Side-chain swaps in a minibinder against a TusE family sulfur relay protein

The target was an Actinomycetes protein of the TusE/DsrC/DsvC family, whose members pass sulfur between partner proteins. Its binding site spanned helices, loops and the C-terminal tail, mixing positively charged side chains with hydrophobic ones.

Target sequence: MPTNTLNGRSFDVDDEGFFTVRDQWSEELAHDLAALIGVELDEEHLAPLLFMRKDAGEEGNTPTLRRMQTVGGFEVRDLYRLYPGKPAKKMAWLAGLPKPVGCV

The starting design was a helical minibinder of 75 residues: SEEDINYKFLSVVEDLFEGVLSEEEEKELMKDAKKLSVEKRREVVESLKKNYSKEEKREIFKENGLEKYWEKVEQ

The two are predicted to dock like this:
């Protein structure tokens, strides 16, 4: 329902700021979002975001950190280096995907 | 290495708890987890990767002195 605007681009988000309409995402928007949290999206930062979008598709869940490792081939240490603190949340937010959901 | 185990521990916690814990709470959790030996932390990580029920994983946290973080997630 809420709509955010950044540098002339509008996108719909939930109450926590995660995209609700995935087609509104672009790499250009992702760069602008990353700047808000002090991240520069070079190729190394962008790669996990692009994998997440490919893996989730249009209707699937945001991949877990475990799936980033087992399917995506990313080392968990690298994800924490690239996105300190809360990498799963930061990556999902920057990738225009819903907040990650946990599973048992 | 110990650093790799710590990152794996954090990643398992993050996946399990759906990001409910704040960054500060995760730092506190890791302080408590570091009271465990490196070997014990490795065992916990491997146990939590198994296809256990939510309640079985909660018991693992209780056995290792981390139950208070589980209570926060259930709120």
């Amino acid at each position: 329902m809420p709509t955010n605007t950044l540098n002339g681009r509008s996108f719909d988000v939930d109450d926590e700021g995660f995209f609700t309409v995935r087609d509104q995402w672009s790499e250009e928007l992702a760069h602008d979002l990353a700047a808000l949290i002090g991240v520069e999206l070079d190729e190394e930062h962008l790669a996990p975001l692009l994998f997440m979008r490919k893996d989730a598709g249009e209707e699937g869940n945001t991949p877990t950190l475990r799936r980033m490792q087992t399917v995506g081939g990313f080392e968990v240490r690298d994800l924490y280096r690239l996105y300190p603190g809360k990498p799963a949340k930061k990556m999902a937010w920057l990738a225009g995907l819903p907040k990650p959901v946990g599973c048992v | 290495s110990e650093e790799d185990i710590n990152y794996k521990f954090l990643s398992v916690v993050e996946d399990l708890f759906e990001g409910v814990l704040s960054e500060e709470e995760e730092k506190e959790l890791m302080k408590d987890a570091k009271k465990l030996s490196v070997e014990k932390r490795r065992e916990v990580v491997e146990s939590l990767k198994k296809n256990y029920s939510k309640e079985e994983k909660r018991e693992i946290f209780k056995e290792n002195g981390l139950e208070k973080y589980w209570e926060k997630v259930e709120q």

Nothing here was measured; every structure and outcome was computed. Each variant was built from, and compared with, the best design up to that point, called the working design. Swaps always refer to binder residues.

1. Glu23→Thr was predicted to be strongly unfavorable for binding. In helix 2, the glutamate had rested against the target's loop residues Gly85 and Lys86. The variant could not be placed reliably on the target, perhaps because threonine, which branches close to the backbone, suits helices poorly.

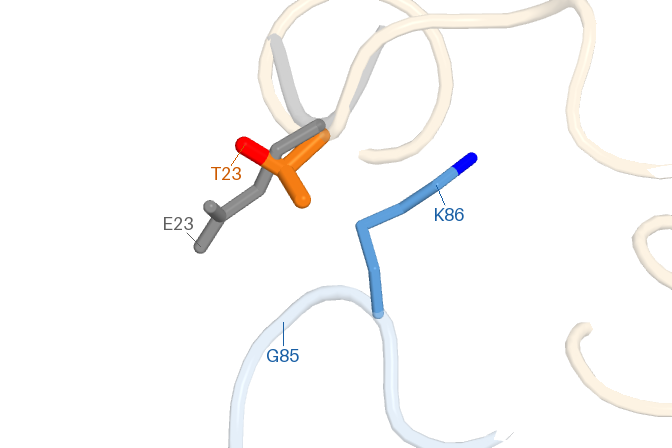
Glu23→Thr overlaid on the earlier pose, with the old side chain gray, the new one orange, and target Gly85 and Lys86 blue. The close-ups each come from a single predicted structure, whose polar contacts are dashed; the text goes by what most predictions agree on, which may be fewer bonds.

2. With Glu23→Asp, predicted affinity fell steeply. Aspartate kept the negative charge but was one carbon shorter, and no dependable binding mode emerged. In this sequence, glutamate's reach toward target Gly85 and Lys86 may have mattered.

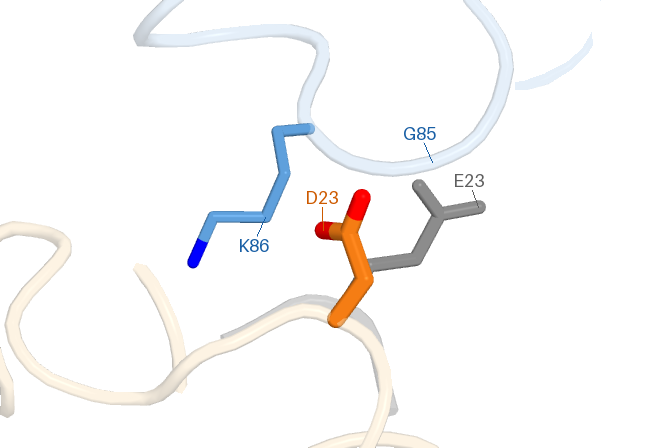
Glu23→Asp overlaid on the earlier pose, beside target Gly85 and Lys86.

3. When Leu16→Trp and Glu18→Leu were modeled together, the complex was destabilized. Binder Leu16 had only grazed target Gly102 and Cys103, while the binder's loop residue Glu18 had lain against target Val101 and Gly102, hydrogen-bonding to the latter's backbone. Added bulk or the loss of that bond could have been responsible, but the new arrangement was uncertain and neither swap was isolated.

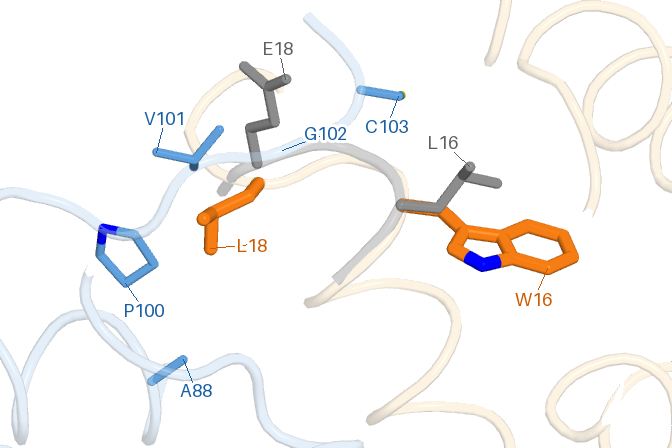
Leu16→Trp and Glu18→Leu near target Val101, Gly102 and Cys103.

4. Glu26→Ser was computed to be highly unfavorable. This helix 2 glutamate had packed against target Lys86 and formed a salt bridge with it. Small, neutral serine cannot supply that charge pairing, which probably explained the lack of a convincing complex.

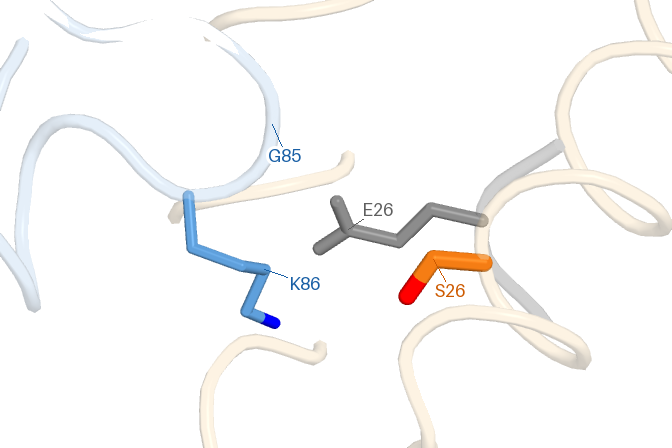
Glu26→Ser overlaid on the earlier pose, beside target Gly85 and Lys86.

5. With Glu26→Asp, predicted affinity climbed. Aspartate kept the salt bridge to target Lys86 without the packing, and binder Lys54 lost its contact with target Val104. Taken with the serine result, this suggested that charge mattered more than length here. The swap entered the working design.

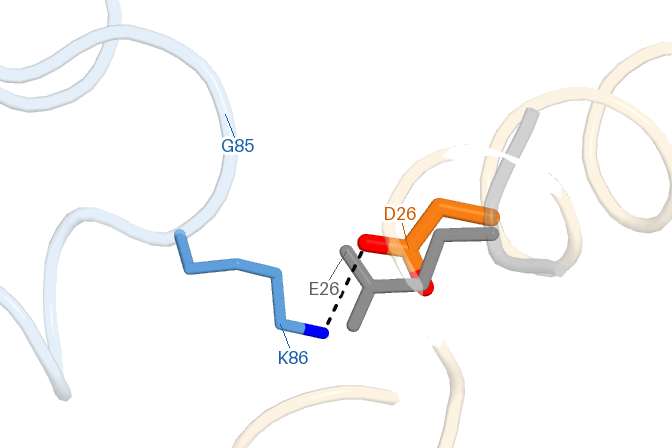
Glu26→Asp with target Gly85 and Lys86.

6. Modeling Asp4→Glu greatly destabilized the complex. The aspartate, early in helix 1, had formed a salt bridge with target Arg77. Glutamate carried the same charge yet gave no trustworthy placement, so the pairing may have depended on the shorter side chain.

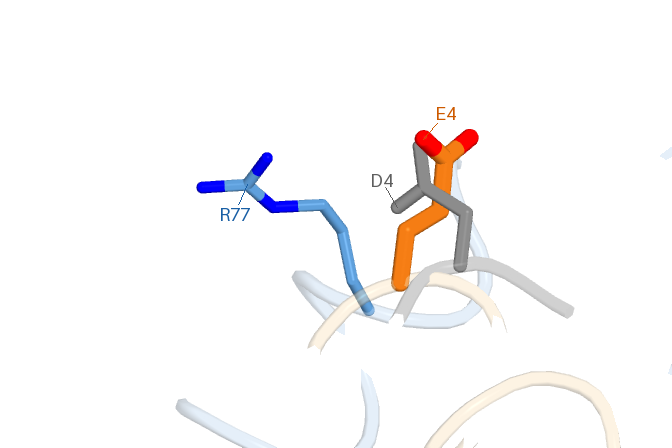
Asp4→Glu with target Arg77.

7. Ser11→Met was strongly unfavorable in the prediction. The serine had sat against target Leu65, midway along helix 1. Methionine might seem a natural partner for leucine, but the binder's position became uncertain, plausibly for lack of room.

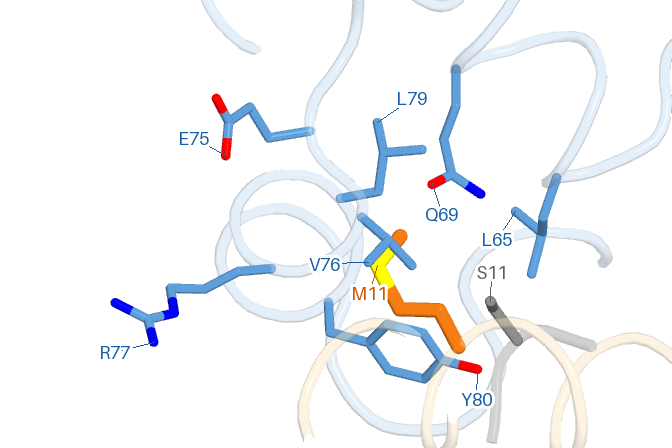
Ser11→Met overlaid on the earlier pose, among target Leu65, Val76 and Tyr80.

8. With Asp15→Glu, expected affinity dropped sharply. The helix 1 aspartate had nestled against target Thr64 and Leu65 and hydrogen-bonded to the backbone of Leu65 and Arg66. Such bonds demand precise geometry, which an extra carbon probably upset; no clear binding mode remained.

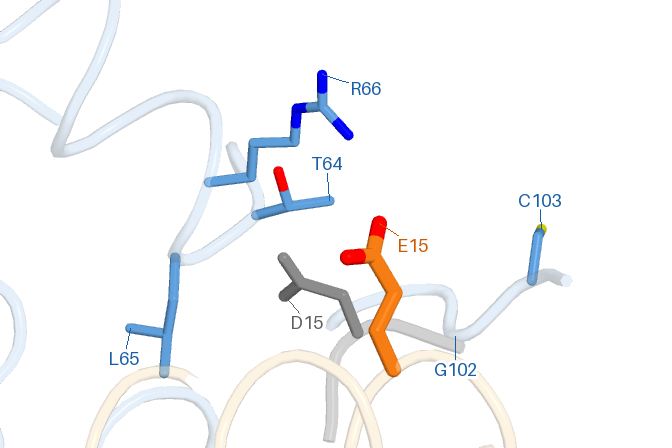
Asp15→Glu with target Thr64, Leu65 and Arg66.

9. When Glu23→Lys was modeled, the complex was severely destabilized. In the working design, the glutamate had touched target Gly85. The variant gave no reliable contacts to inspect, but repulsion between the new lysine and nearby target Lys86 was a reasonable explanation.

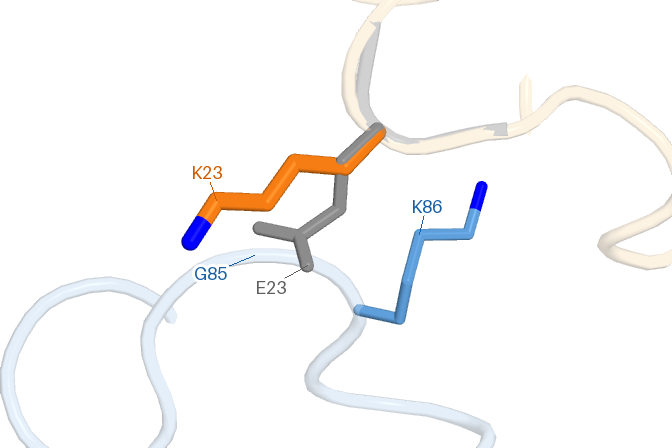
Glu23→Lys overlaid on the earlier pose, beside target Gly85 and Lys86.

10. Lys49→Ser had essentially no predicted effect. The helix 3 lysine had met target Arg66 through packing and a backbone hydrogen bond, whereas serine scarcely reached it. New contacts from binder Phe17 and Val73 to target Val104 may have compensated. The swap was not kept.

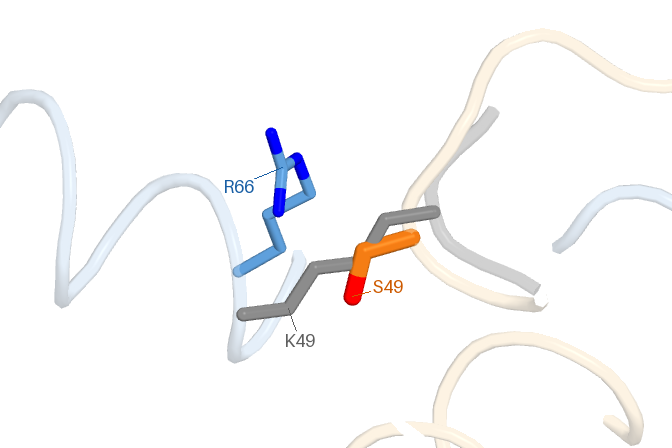
Lys49→Ser with target Arg66.

11. With Lys49→Arg, computed affinity rose. Arginine packed against target Arg66 despite their like charges, as the flat ends of two arginines sometimes do. Binder Leu16 also gained backbone-to-backbone hydrogen bonds with target Cys103 and Val104 and packed against the latter, so the benefit may have arisen partly at the tail. This became the working design.

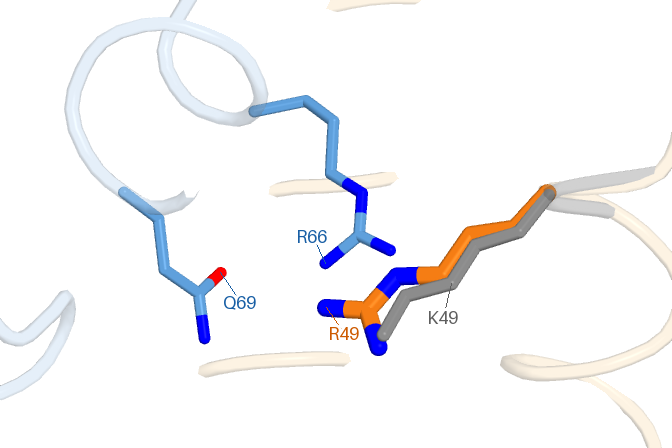
Lys49→Arg with target Arg66 and Gln69.

12. Modeling Leu10→Ile left the complex much less stable. The helix 1 leucine had leaned on target Tyr80, and its isomer found no well-defined fit. Branching nearer the backbone may have spoiled the packing or weakened the helix.

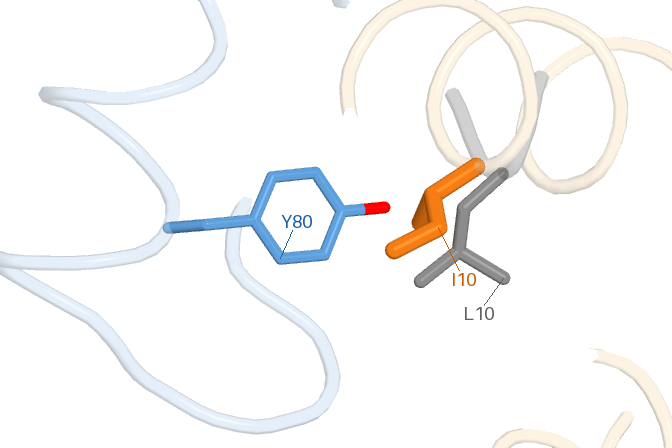
Leu10→Ile with target Tyr80.

13. Ser1→Asp was about neutral for predicted binding. At the binder's N-terminus, a hydrogen bond to target Arg77 became a salt bridge. Binder Ser11 gained a backbone hydrogen bond with target Tyr80, while binder Val73 lost contact with target Val104. These changes apparently balanced out, and the serine stayed.

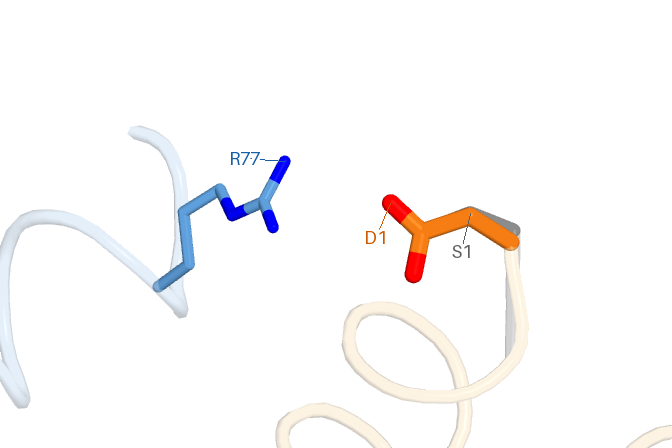
Ser1→Asp with target Arg77.

14. With Asp15→His, predicted affinity plunged, leaving no credible complex. A bulkier, largely neutral ring probably could not reproduce aspartate's hydrogen bonds to the backbone of target Leu65 and Arg66. As with glutamate, the position seemed intolerant of a larger side chain.

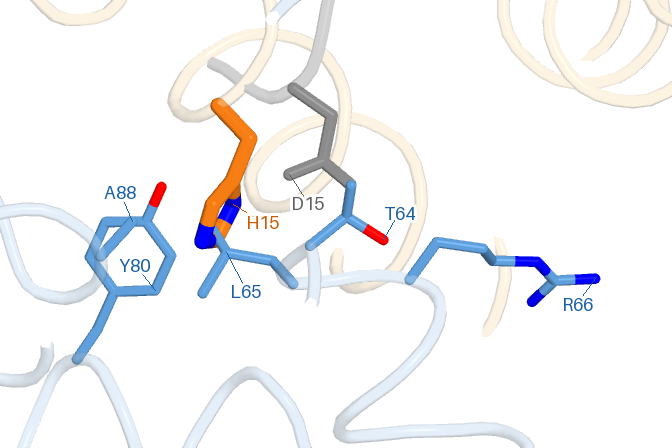
Asp15→His overlaid on the earlier pose, near target Thr64, Leu65 and Arg66.

15. When Glu18→Phe was modeled, the complex was stabilized. Glutamate had contacted target Val101 and Gly102; the ring instead settled among the target's own Phe18, Ala88, Lys89, Ala92, Lys99, Pro100 and Cys103. Binder Leu10 and Ser11 also gained backbone hydrogen bonds with target Tyr80. Covering that largely nonpolar surface, which can include lysine's carbon chain, probably helped outweigh the losses: binder Glu14's salt bridge to target Lys86 gave way to packing, and hydrogen bonds from binder Ser1 to target Arg77 and binder Leu16 to target Cys103 disappeared. The swap was carried forward.

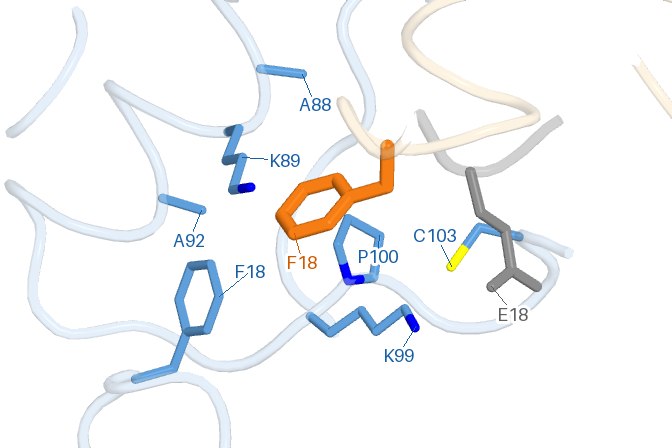
Glu18→Phe among target Phe18, Ala88, Lys89, Ala92 and Pro100.

16. Leu10→Met and Glu23→Asp together were predicted to be favorable. Methionine preserved leucine's contacts with target Tyr80, aspartate traded packing against target Gly85 for a salt bridge with Lys86, and binder Gly19 gained a backbone hydrogen bond to target Lys89. Glu23→Asp alone had fared far worse in the starting design, so its effect seemed to depend on the surrounding sequence. Neither swap could be credited separately, and both joined the working design.

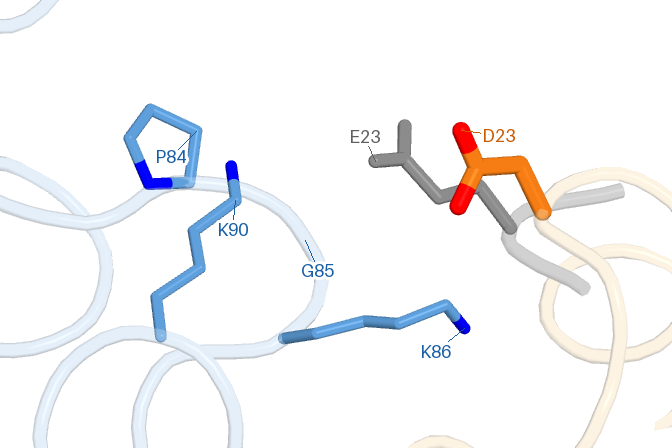
Glu23→Asp near target Pro84, Gly85, Lys86 and Lys90.

17. With Glu14→Tyr, modeled affinity fell a long way. The helix 1 glutamate had fitted among target Leu65, Lys86, Pro87 and Ala88, hydrogen-bonding to the backbone of Ala88 and Lys89. Tyrosine yielded no settled arrangement, probably because its large ring could not stand in for that carboxylate.

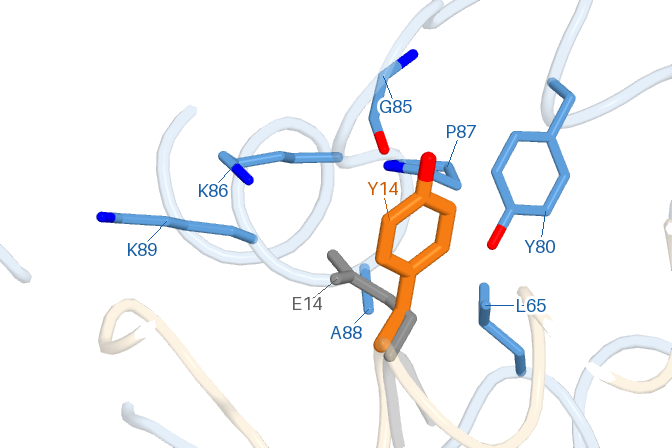
Glu14→Tyr overlaid on the earlier pose, near target Leu65, Lys86, Ala88 and Lys89.

18. Modeling Asp4→Glu with Leu16→Tyr heavily destabilized the complex. Binder Asp4 had paired with target Arg77, and binder Leu16 had bonded backbone to backbone with target Val104; their replacements could not be placed with confidence. Asp4→Glu had already done badly alone, so tyrosine's share remained unknown.

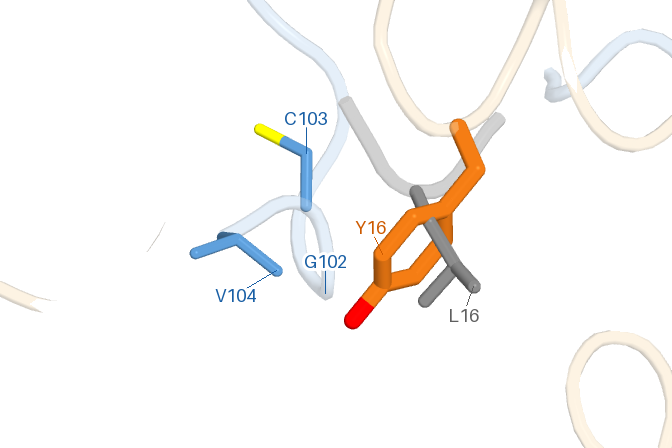
Leu16→Tyr overlaid on the earlier pose, beside target Gly102, Cys103 and Val104.

The best design overall was variant 16, carrying Leu10→Met, Glu18→Phe, Glu23→Asp, Glu26→Asp and Lys49→Arg. It had a confidently modeled interface and was predicted to bind far better than the start.

Final sequence: SEEDINYKFMSVVEDLFFGVLSDEEDKELMKDAKKLSVEKRREVVESLRKNYSKEEKREIFKENGLEKYWEKVEQ

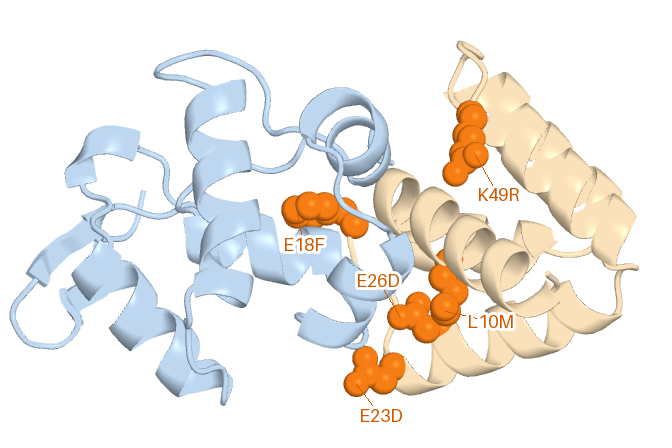
The whole final complex, with the target pale blue, the binder pale orange, and side chains that differ from the start as orange spheres.

Against this target, the predictions favored a closely fitted helix 1: Asp4 paired with target Arg77, Tyr7 and a leucine or methionine at position 10 against target Tyr80, a small residue at 11, and Glu14 and Asp15 bonded to the target's backbone. Beyond that helix, they favored phenylalanine at binder position 18 for the patch around target Ala88 and Pro100, acidic residues at 23 and 26 near target Lys86, and arginine at 49 beside target Arg66. Aspartate was preferred at 26, but at 23 it succeeded only alongside other swaps. The predictions argued against enlarging binder residues 4, 11, 14 or 15, placing isoleucine at 10, or removing the negative charge at 23 or 26.